# Mutations in a minibinder against Turicimonas NapD

The target is the chaperone NapD from Turicimonas.

Target sequence: MNYSGLLVACKPGCFSQALEAVSAISGAEVHQKQEEASRFIVVVEAPSVTEETEIFKSISALDSVMDVSLLVHHFEESAEINPLDNFEKLTQ

Starting binder sequence: MPEWLKEFMRSFHSAFQRVKEEAARDLKSEEEREELLRLAISAMLDILRRALRRNGASPEEIEAFERAFEKALESGGYDELFRFLLS

Co-folded model of the target and the binder:
């Protein structure tokens, strides 16, 4: 499962419209919002890069949305390796 | 540090620099700029928490990471945070 964090910038006067439109998109979940800047965070969860990309494009194509920026992306890789062996180094 | 986590942190660092530039360009008040940067940090943490959980991190390991993350951010702001994350 892949996860993306997107920053959505709304067109002027379209903050509520953009929130509503994105909330209706399957695989997209509205998280944190900054109404004063007409921006909000969307978490995209999808089983493939192709599906993530389609959701990104769907959000970008909304009439109420000015721009969409990719903030973070987690690629799901094979889990055979223990990716947390050095995790304690991050807590120093 | 796992290679996937290194890639995650590098990607976020690059995206964060872009958000800083956007904030400086588009937002007039320092308050609005800081709020946007904190919003980006919050999004990164949410995605990272989900990724850690999917990769088998225990609740204790996730909590320890979040505590270290917050400590780094509190002690030196974004510069200290990225020094911590990218080291």
């Amino acid at each position: 499962m892949n996860y993306s964090g997107l920053l959505v910038a709304c067109k002027p006067g379209c903050f509520s419209q953009a929130l509503e439109a994105v909330s209706a998109i399957s695989g997209a979940e509205v998280h944190q919002k900054q109404e004063e800047a007409s921006r909000f965070i969307v978490v995209v969860e999808a089983p493939s890069v192709t599906e993530e990309t389609e959701i990104f494009k769907s959000i970008s194509a909304l009439d109420s949305v000015m721009d969409v920026s990719l903030l973070v992306h987690h690629f799901e890789e094979s889990a055979e390796i223990n990716p947390l062996d050095n995790f304690e180094k991050l807590t120093q | 540090m796992p290679e996937w986590l290194k890639e995650f942190m590098r990607s976020f660092h690059s995206a964060f620099q872009r958000v800083k530039e956007e904030a400086a360009r588009d937002l007039k008040s320092e308050e609005e700029r800081e709020e946007l940067l904190r919003l980006a940090i919050s999004a990164m943490l949410d995605i990272l928490r989900r990724a850690l959980r999917r990769n088998g991190a225990s609740p204790e390991e996730i909590e320890a990471f979040e505590r270290a993350f917050e400590k780094a951010l509190e002690s030196g702001g974004y510069d200290e945070l990225f020094r911590f994350l990218l080291s």

All structures and effects on binding described here are computed predictions, and none has been tested by experiment.

1. As a result of R18L and E61L, predicted affinity falls below that of the starting design, which remains the current lead. Before mutation, binder Arg18 in helix 1 only grazes target Leu70, and binder Glu61 in helix 3 grazes target Phe87. With both charged side chains turned hydrophobic, the binder cannot be placed reliably, and the loss cannot be assigned to either mutation alone.

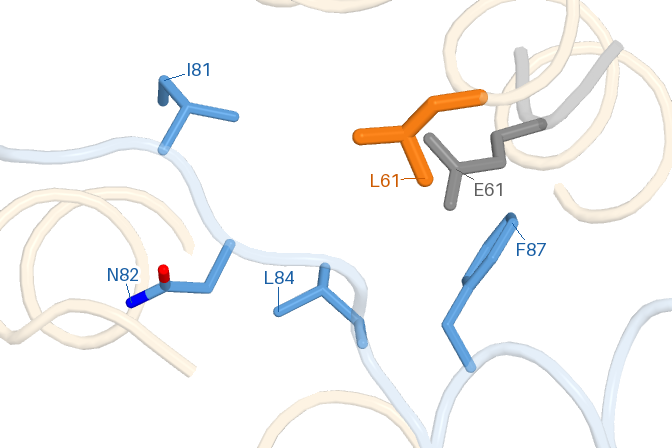
E61L with target Ile81, Asn82, Leu84 and Phe87, showing the old side chain in gray, the new one in orange and target residues in blue. Only one of the repeated predictions is pictured each time, with dashes for its possible hydrogen bonds; a bond that most other predictions lack is treated as absent in the text.

2. I47L is predicted to be detrimental to binding relative to the current lead. Binder Ile47, in helix 2, rests against target strand residues Tyr3, Ser4, Val43 and Val72, whereas the mutant has no dependable binding mode. Leucine has the same size and similar hydrophobicity, so the branching of the side chain probably matters here.

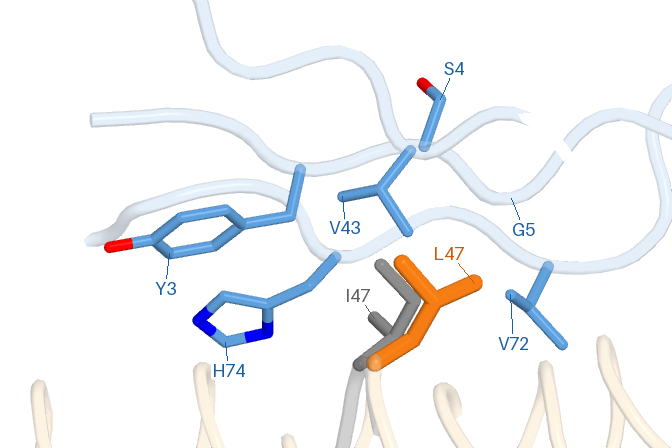
I47L laid onto the earlier pose, with target Tyr3, Ser4, Val43 and Val72.

3. The model says R50E weakens the interface. Binder Arg50 in helix 2 lies against target Tyr3 and forms a salt bridge with target Glu29. The mutant's placement is uncertain, but reversing the charge would plausibly turn that attraction into repulsion between two acids.

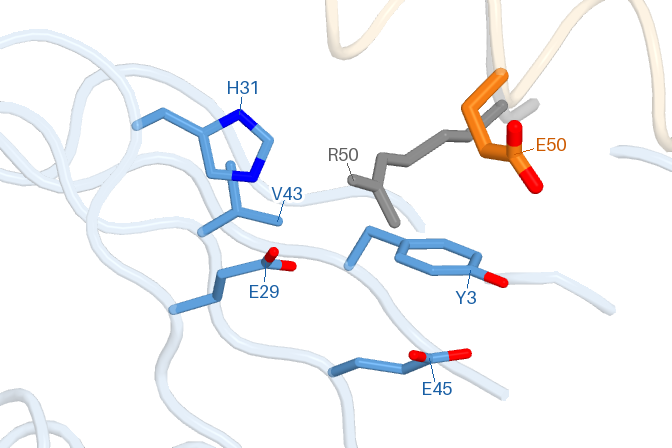
R50E with target Tyr3, Glu29, His31, Val43 and Glu45.

4. The E32A/L36F mutant's predicted affinity sinks below that of the current lead. In binder helix 2, Glu32 has no consistent partner, while Leu36 just brushes target Leu7 and Arg39. No convincing complex emerges for the mutant. The phenyl ring may be too bulky for this margin, though its effect cannot be separated from that of losing the glutamate.

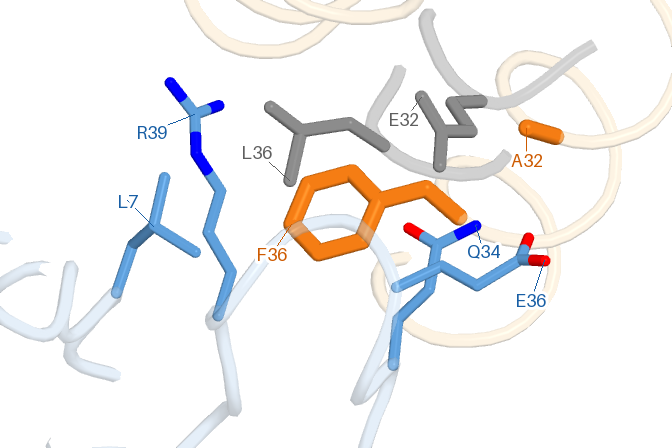
L36F and E32A with target Leu7, Gln34, Glu36 and Arg39.

5. Computed against the current lead, F8Q is about flat for binding. Binder Phe8 in helix 1 leans on target His74, and glutamine keeps that contact while adding a hydrogen bond to it. Elsewhere, binder Met1 and Leu5 leave target Leu90, and binder Ile47 leaves target Val43. The gain and losses may offset each other, and the mutation is not kept.

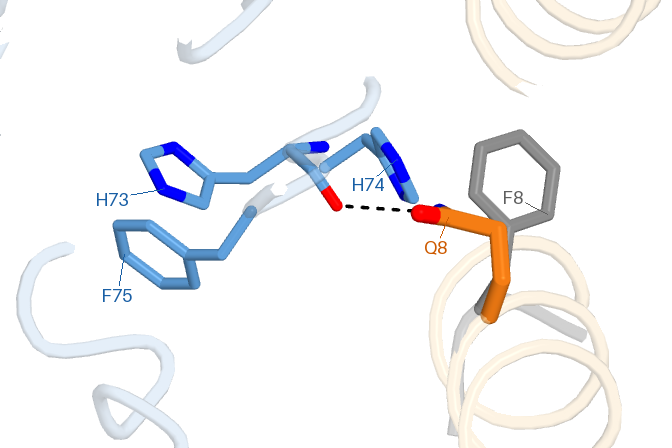
F8Q with target His73, His74 and Phe75, the old binder laid onto the new pose.

6. Binding under M1L is predicted to be impaired. Binder Met1, in the N-terminal loop, sits against target Leu90, and the leucine mutant has no well-defined position on the target. That contact alone hardly explains the result, since F8Q loses it at no evident cost.

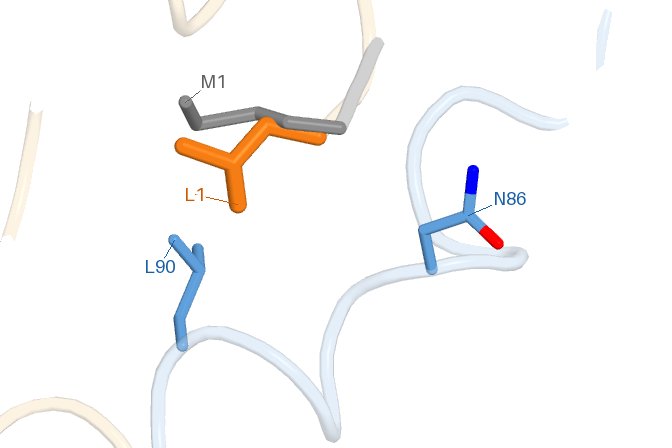
M1L laid onto the earlier pose, with target Asn86 and Leu90.

7. As a result of D26W, modeled affinity decreases. Binder Asp26 in helix 1 makes no lasting contact with the target, and the mutant cannot be positioned with confidence. A large aromatic side chain may be poorly accommodated here, but the contacts give no explanation.

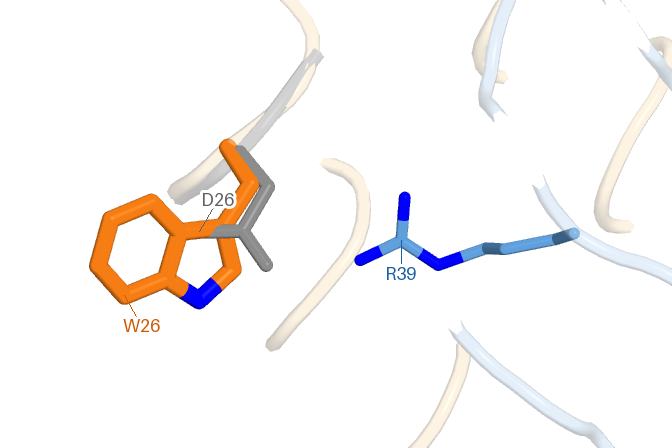
D26W laid onto the earlier pose, with target Arg39.

8. I47V is expected to be roughly neutral for binding relative to the current lead. Valine reaches the same target residues as isoleucine: Tyr3, Ser4, Val43 and Val72. Binder Glu35 gains a backbone hydrogen bond with target Gln34, while binder Asn55 loses target Pro83. Valine and isoleucine both branch at the beta carbon and leucine does not, which suggests that this patch prefers a beta-branched shape. The lead keeps Ile47.

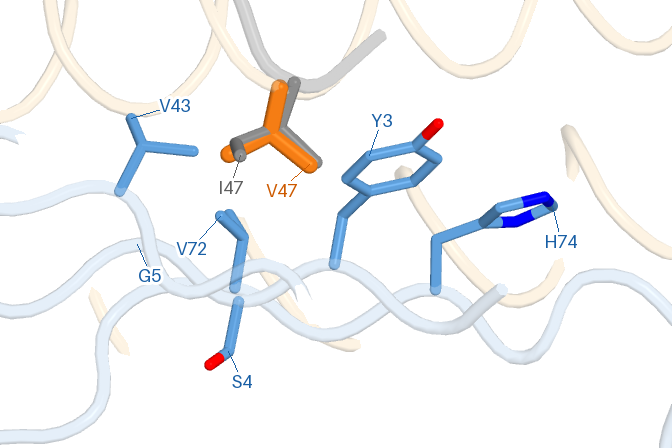
I47V with target Tyr3, Ser4, Val43 and Val72.

9. The model says E22G and A68Y together weaken the interface. Binder Glu22 in helix 1 has no regular target contact, and binder Ala68 in helix 3 only skims target Leu90. The mutant yields no reliable complex. Glycine could loosen the helix, or tyrosine could crowd its surroundings, but neither effect is isolated.

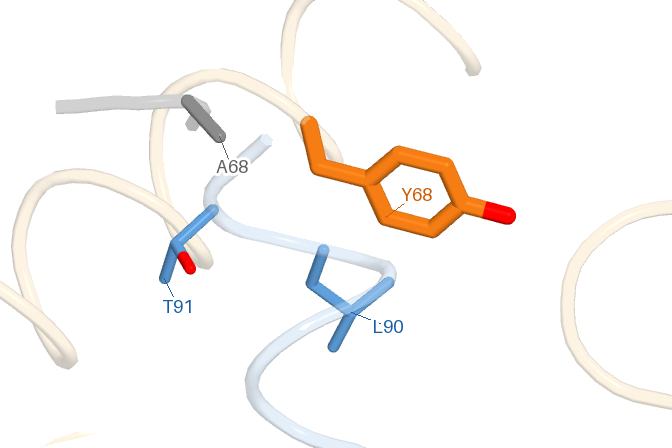
A68Y with target Leu90 and Thr91.

10. The E32Q mutant's predicted affinity stays about level with the current lead. Binder Glu32 has no stable partner, whereas glutamine makes a backbone hydrogen bond with target Gln34. Binder Asn55 meanwhile parts from target Pro83. The negative charge at binder position 32 appears dispensable, but the mutation is not carried forward.

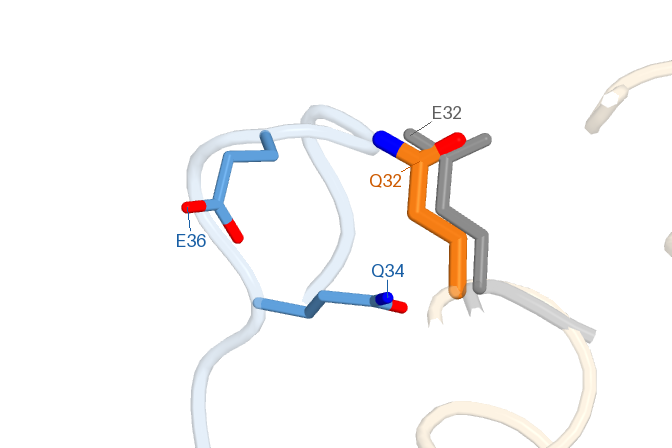
E32Q with target Gln34 and Glu36.

11. Computed against the current lead, E22Y with A43L makes little difference to binding. Binder position 22 still has no consistent contact. In helix 2, binder Ala43 touches target Ile41, and leucine extends this to target Gly5, His31, Leu71 and Val72. The binder shifts, gaining hydrogen bonds from its Ser11 to the backbone of target His73 and from its Ser42 to target His31. However, binder Met1, Ile47 and Leu52 lose target Leu90, Val43 and Phe87, respectively. The result looks like an even trade, and neither mutation is kept.

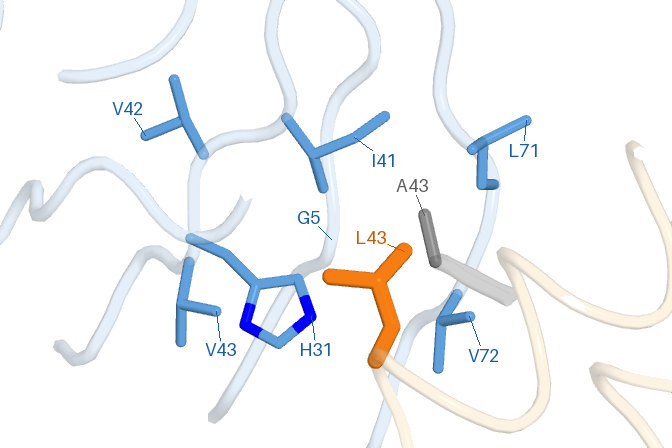
A43L with target Gly5, His31, Ile41, Leu71 and Val72.

12. Under A43Y, modeled binding is impaired. Alanine at this binder position fits against target Ile41, but with tyrosine no trustworthy arrangement is found. Leucine is tolerated in the previous mutant, so the site seems to have some room, though probably too little for a rigid aromatic ring.

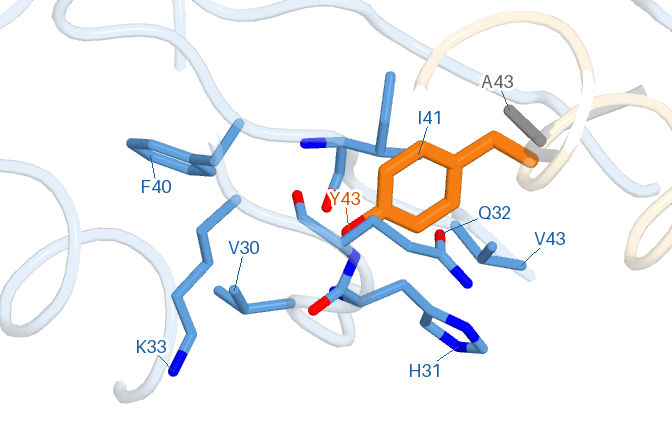
A43Y laid onto the earlier pose, with target His31, Gln32, Ile41 and Val43.

13. With F8V and L39A, predicted affinity roughly holds. Binder Val8 meets target His74 as phenylalanine does. In helix 2, binder Leu39 lies on target Ile41, while alanine instead meets target Gln32 and Gln34. The binder moves, its Met1 and Leu5 losing target Leu90 and its Ile47 losing target Tyr3. Repositioning may compensate for the smaller side chains. The lead is unchanged.

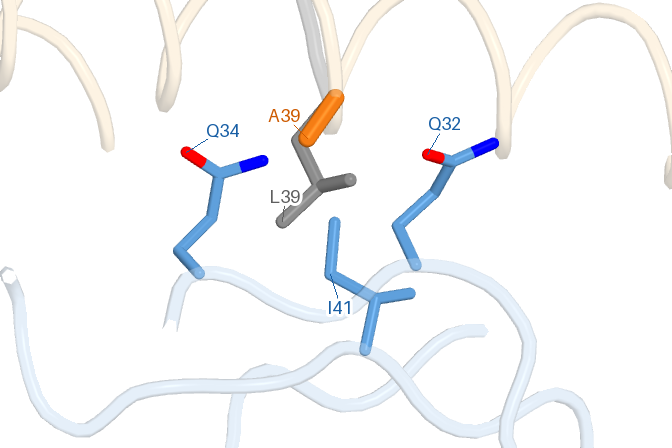
L39A with target Gln32, Gln34 and Ile41, the old binder laid onto the new pose.

14. D26R is predicted to be highly beneficial for binding, and this mutant becomes the current lead. Neither aspartate nor arginine at this helix 1 position makes a persistent target contact, yet the binder settles differently. Its Asp46 gains a hydrogen bond to target Gln32, and its Ala51 meets target Tyr3. Binder Met1 and Leu5 release target Leu90, and binder Leu52 releases target Phe87. The benefit appears indirect, perhaps through long-range attraction to a target that is acidic overall. Removing the aspartate is evidently not sufficient, since D26W does that too and fares worse.

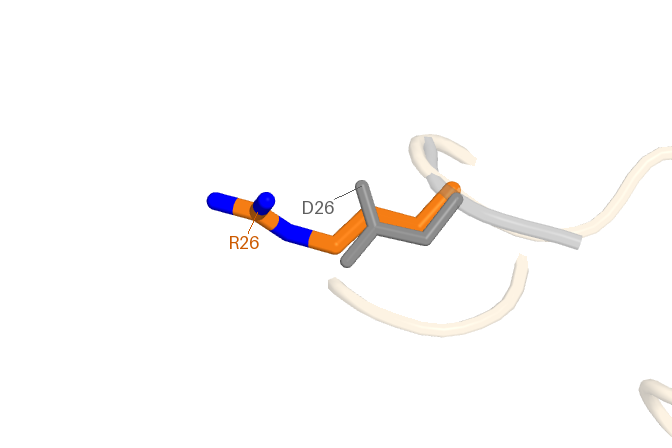
D26R with the old binder laid onto the new pose and no target residue close enough to draw.

15. The model says A51F greatly weakens the interface relative to the new lead. Phenylalanine, like alanine at this helix 2 position, contacts target Tyr3. Binder Arg50 gains packing with target Glu29 and Val43 and a hydrogen bond to target His31. However, binder Phe8 loses target Tyr3, binder Ala43 loses target Ile41, and binder Asp46 loses its hydrogen bond to target Gln32. The ring may act as a wedge that disturbs the surrounding fit.

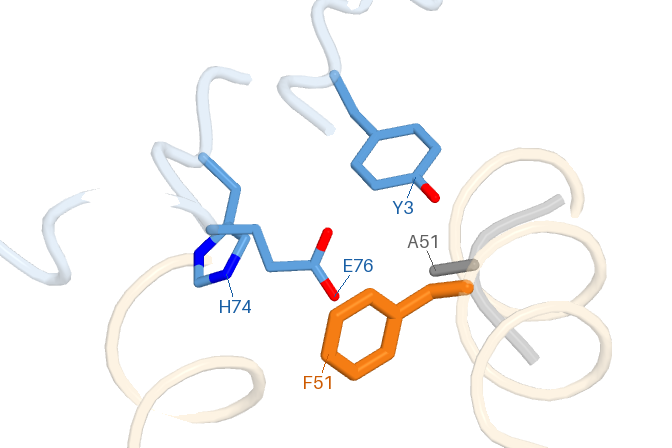
A51F with target Tyr3, His74 and Glu76.

16. The I41M/E74D mutant's predicted affinity sinks far below that of the current lead. Binder positions 41 in helix 2 and 74 in helix 3 have no sustained target contact before or after. Even so, binder Ala43 comes off target Ile41, and the hydrogen bond from binder Asp46 to target Gln32 disappears. One or both mutations may alter how the binder's own helices sit together.

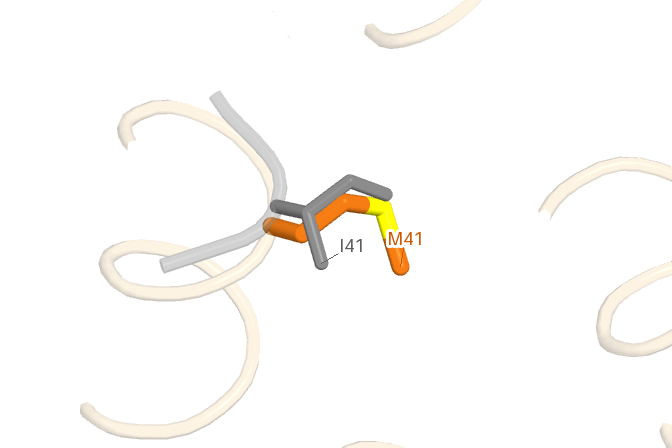
I41M, with no target residue close enough to draw.

17. Computed against the current lead, A57V is strongly negative for binding. Neither alanine nor valine in this binder loop engages the target consistently, but binder Ala43 again loses target Ile41. A branched side chain might strain the turn after helix 2, although the contacts alone do not explain so large a drop.

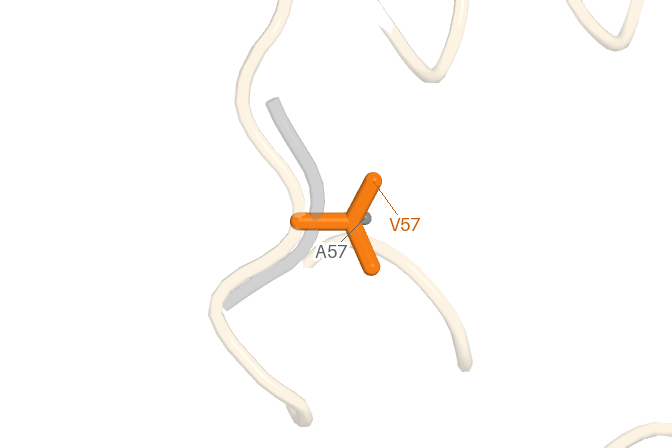
A57V with the old binder laid onto the new pose and no target residue close enough to draw.

18. Binding under E7R and E60G is predicted to improve, and both join D26R in the current lead. Binder position 7 in helix 1 only brushes target His74, whether as glutamate or arginine, and binder position 60 in helix 3 has no steady partner in either form. Both mutations make the binder less negative, which may suit the acidic target. No new contact accounts for the gain, and neither mutation can be credited alone.

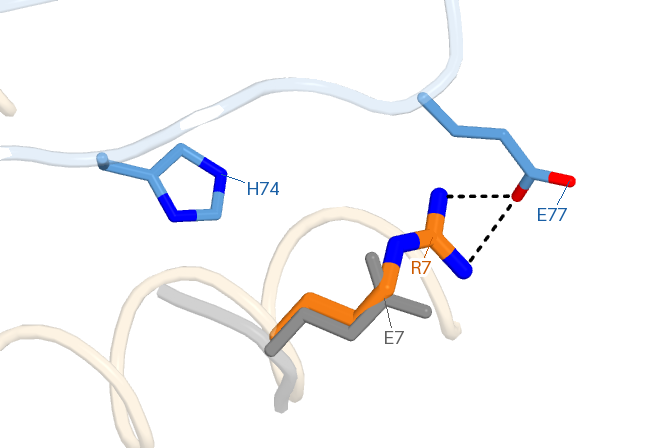
E7R with target His74 and Glu77.

19. As a result of F12A, predicted affinity decreases sharply. Binder Phe12 in helix 1 presses against target Val72, and the alanine mutant has no clear binding mode. A methyl group probably cannot replace the hydrophobic surface of the ring, so the lead retains Phe12.

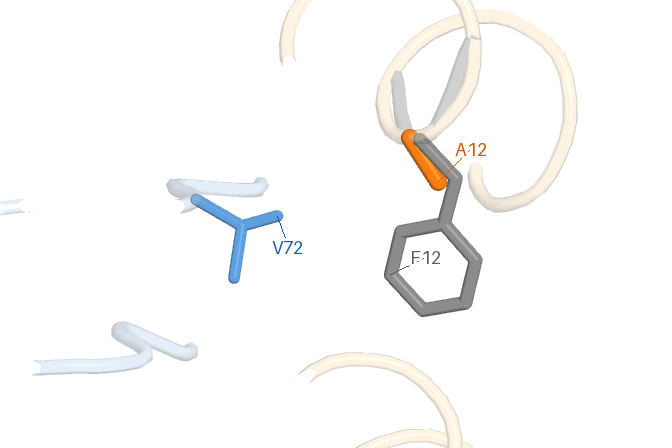
F12A laid onto the earlier pose, with target Val72.

The best design overall is mutant 18, which carries E7R, D26R and E60G. It has a confidently modeled interface and is predicted to bind far better than the starting design.

Final binder sequence: MPEWLKRFMRSFHSAFQRVKEEAARRLKSEEEREELLRLAISAMLDILRRALRRNGASPGEIEAFERAFEKALESGGYDELFRFLLS

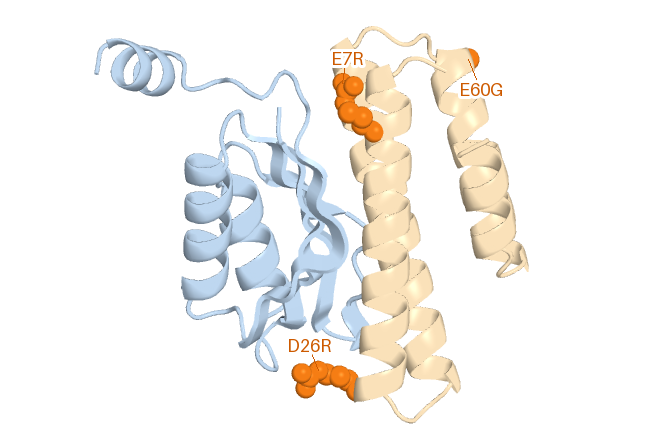
The final complex, with the target in pale blue, the binder in pale orange and the side chains that differ from the start as orange spheres.

The predictions favor a binder that covers the hydrophobic face of the target's strands with two helices. From binder helix 1, Phe12 and Ala15 meet target Val72, Val19 meets target Leu71, and Phe8 meets target Tyr3 and His74. From helix 2, Leu39 and Ala43 cover target Ile41, Met44 meets target Val72, Ile47 spans target Tyr3, Val43 and Val72, and Ala51 rests on target Tyr3. The apparent preferences are a large hydrophobic side chain at binder position 12, a beta-branched one at 47, a small one at 51, and alanine or leucine at 43. Positions 8 and 39 are more forgiving.

Polar contacts surround this core. Binder Arg50 forms salt bridges with target Glu29 and Glu45, and binder Arg54 with target Glu45, pointing to positive side chains at both positions. Binder Ser11, Glu35 and Asp46 form hydrogen bonds with target His74, Gln34 and Gln32, respectively. Outside the core, the predictions favor arginine at binder position 26 and the E7R/E60G pair, while packing against target Phe87 and Leu90 seems expendable.

The models disfavor aromatic rings at binder positions 43 and 51, tryptophan at 26, leucine at 1 or 47, glutamate at 50 and alanine at 12. They also disfavor A57V and the I41M/E74D pair, so even conservative mutations at positions that do not contact the target call for caution.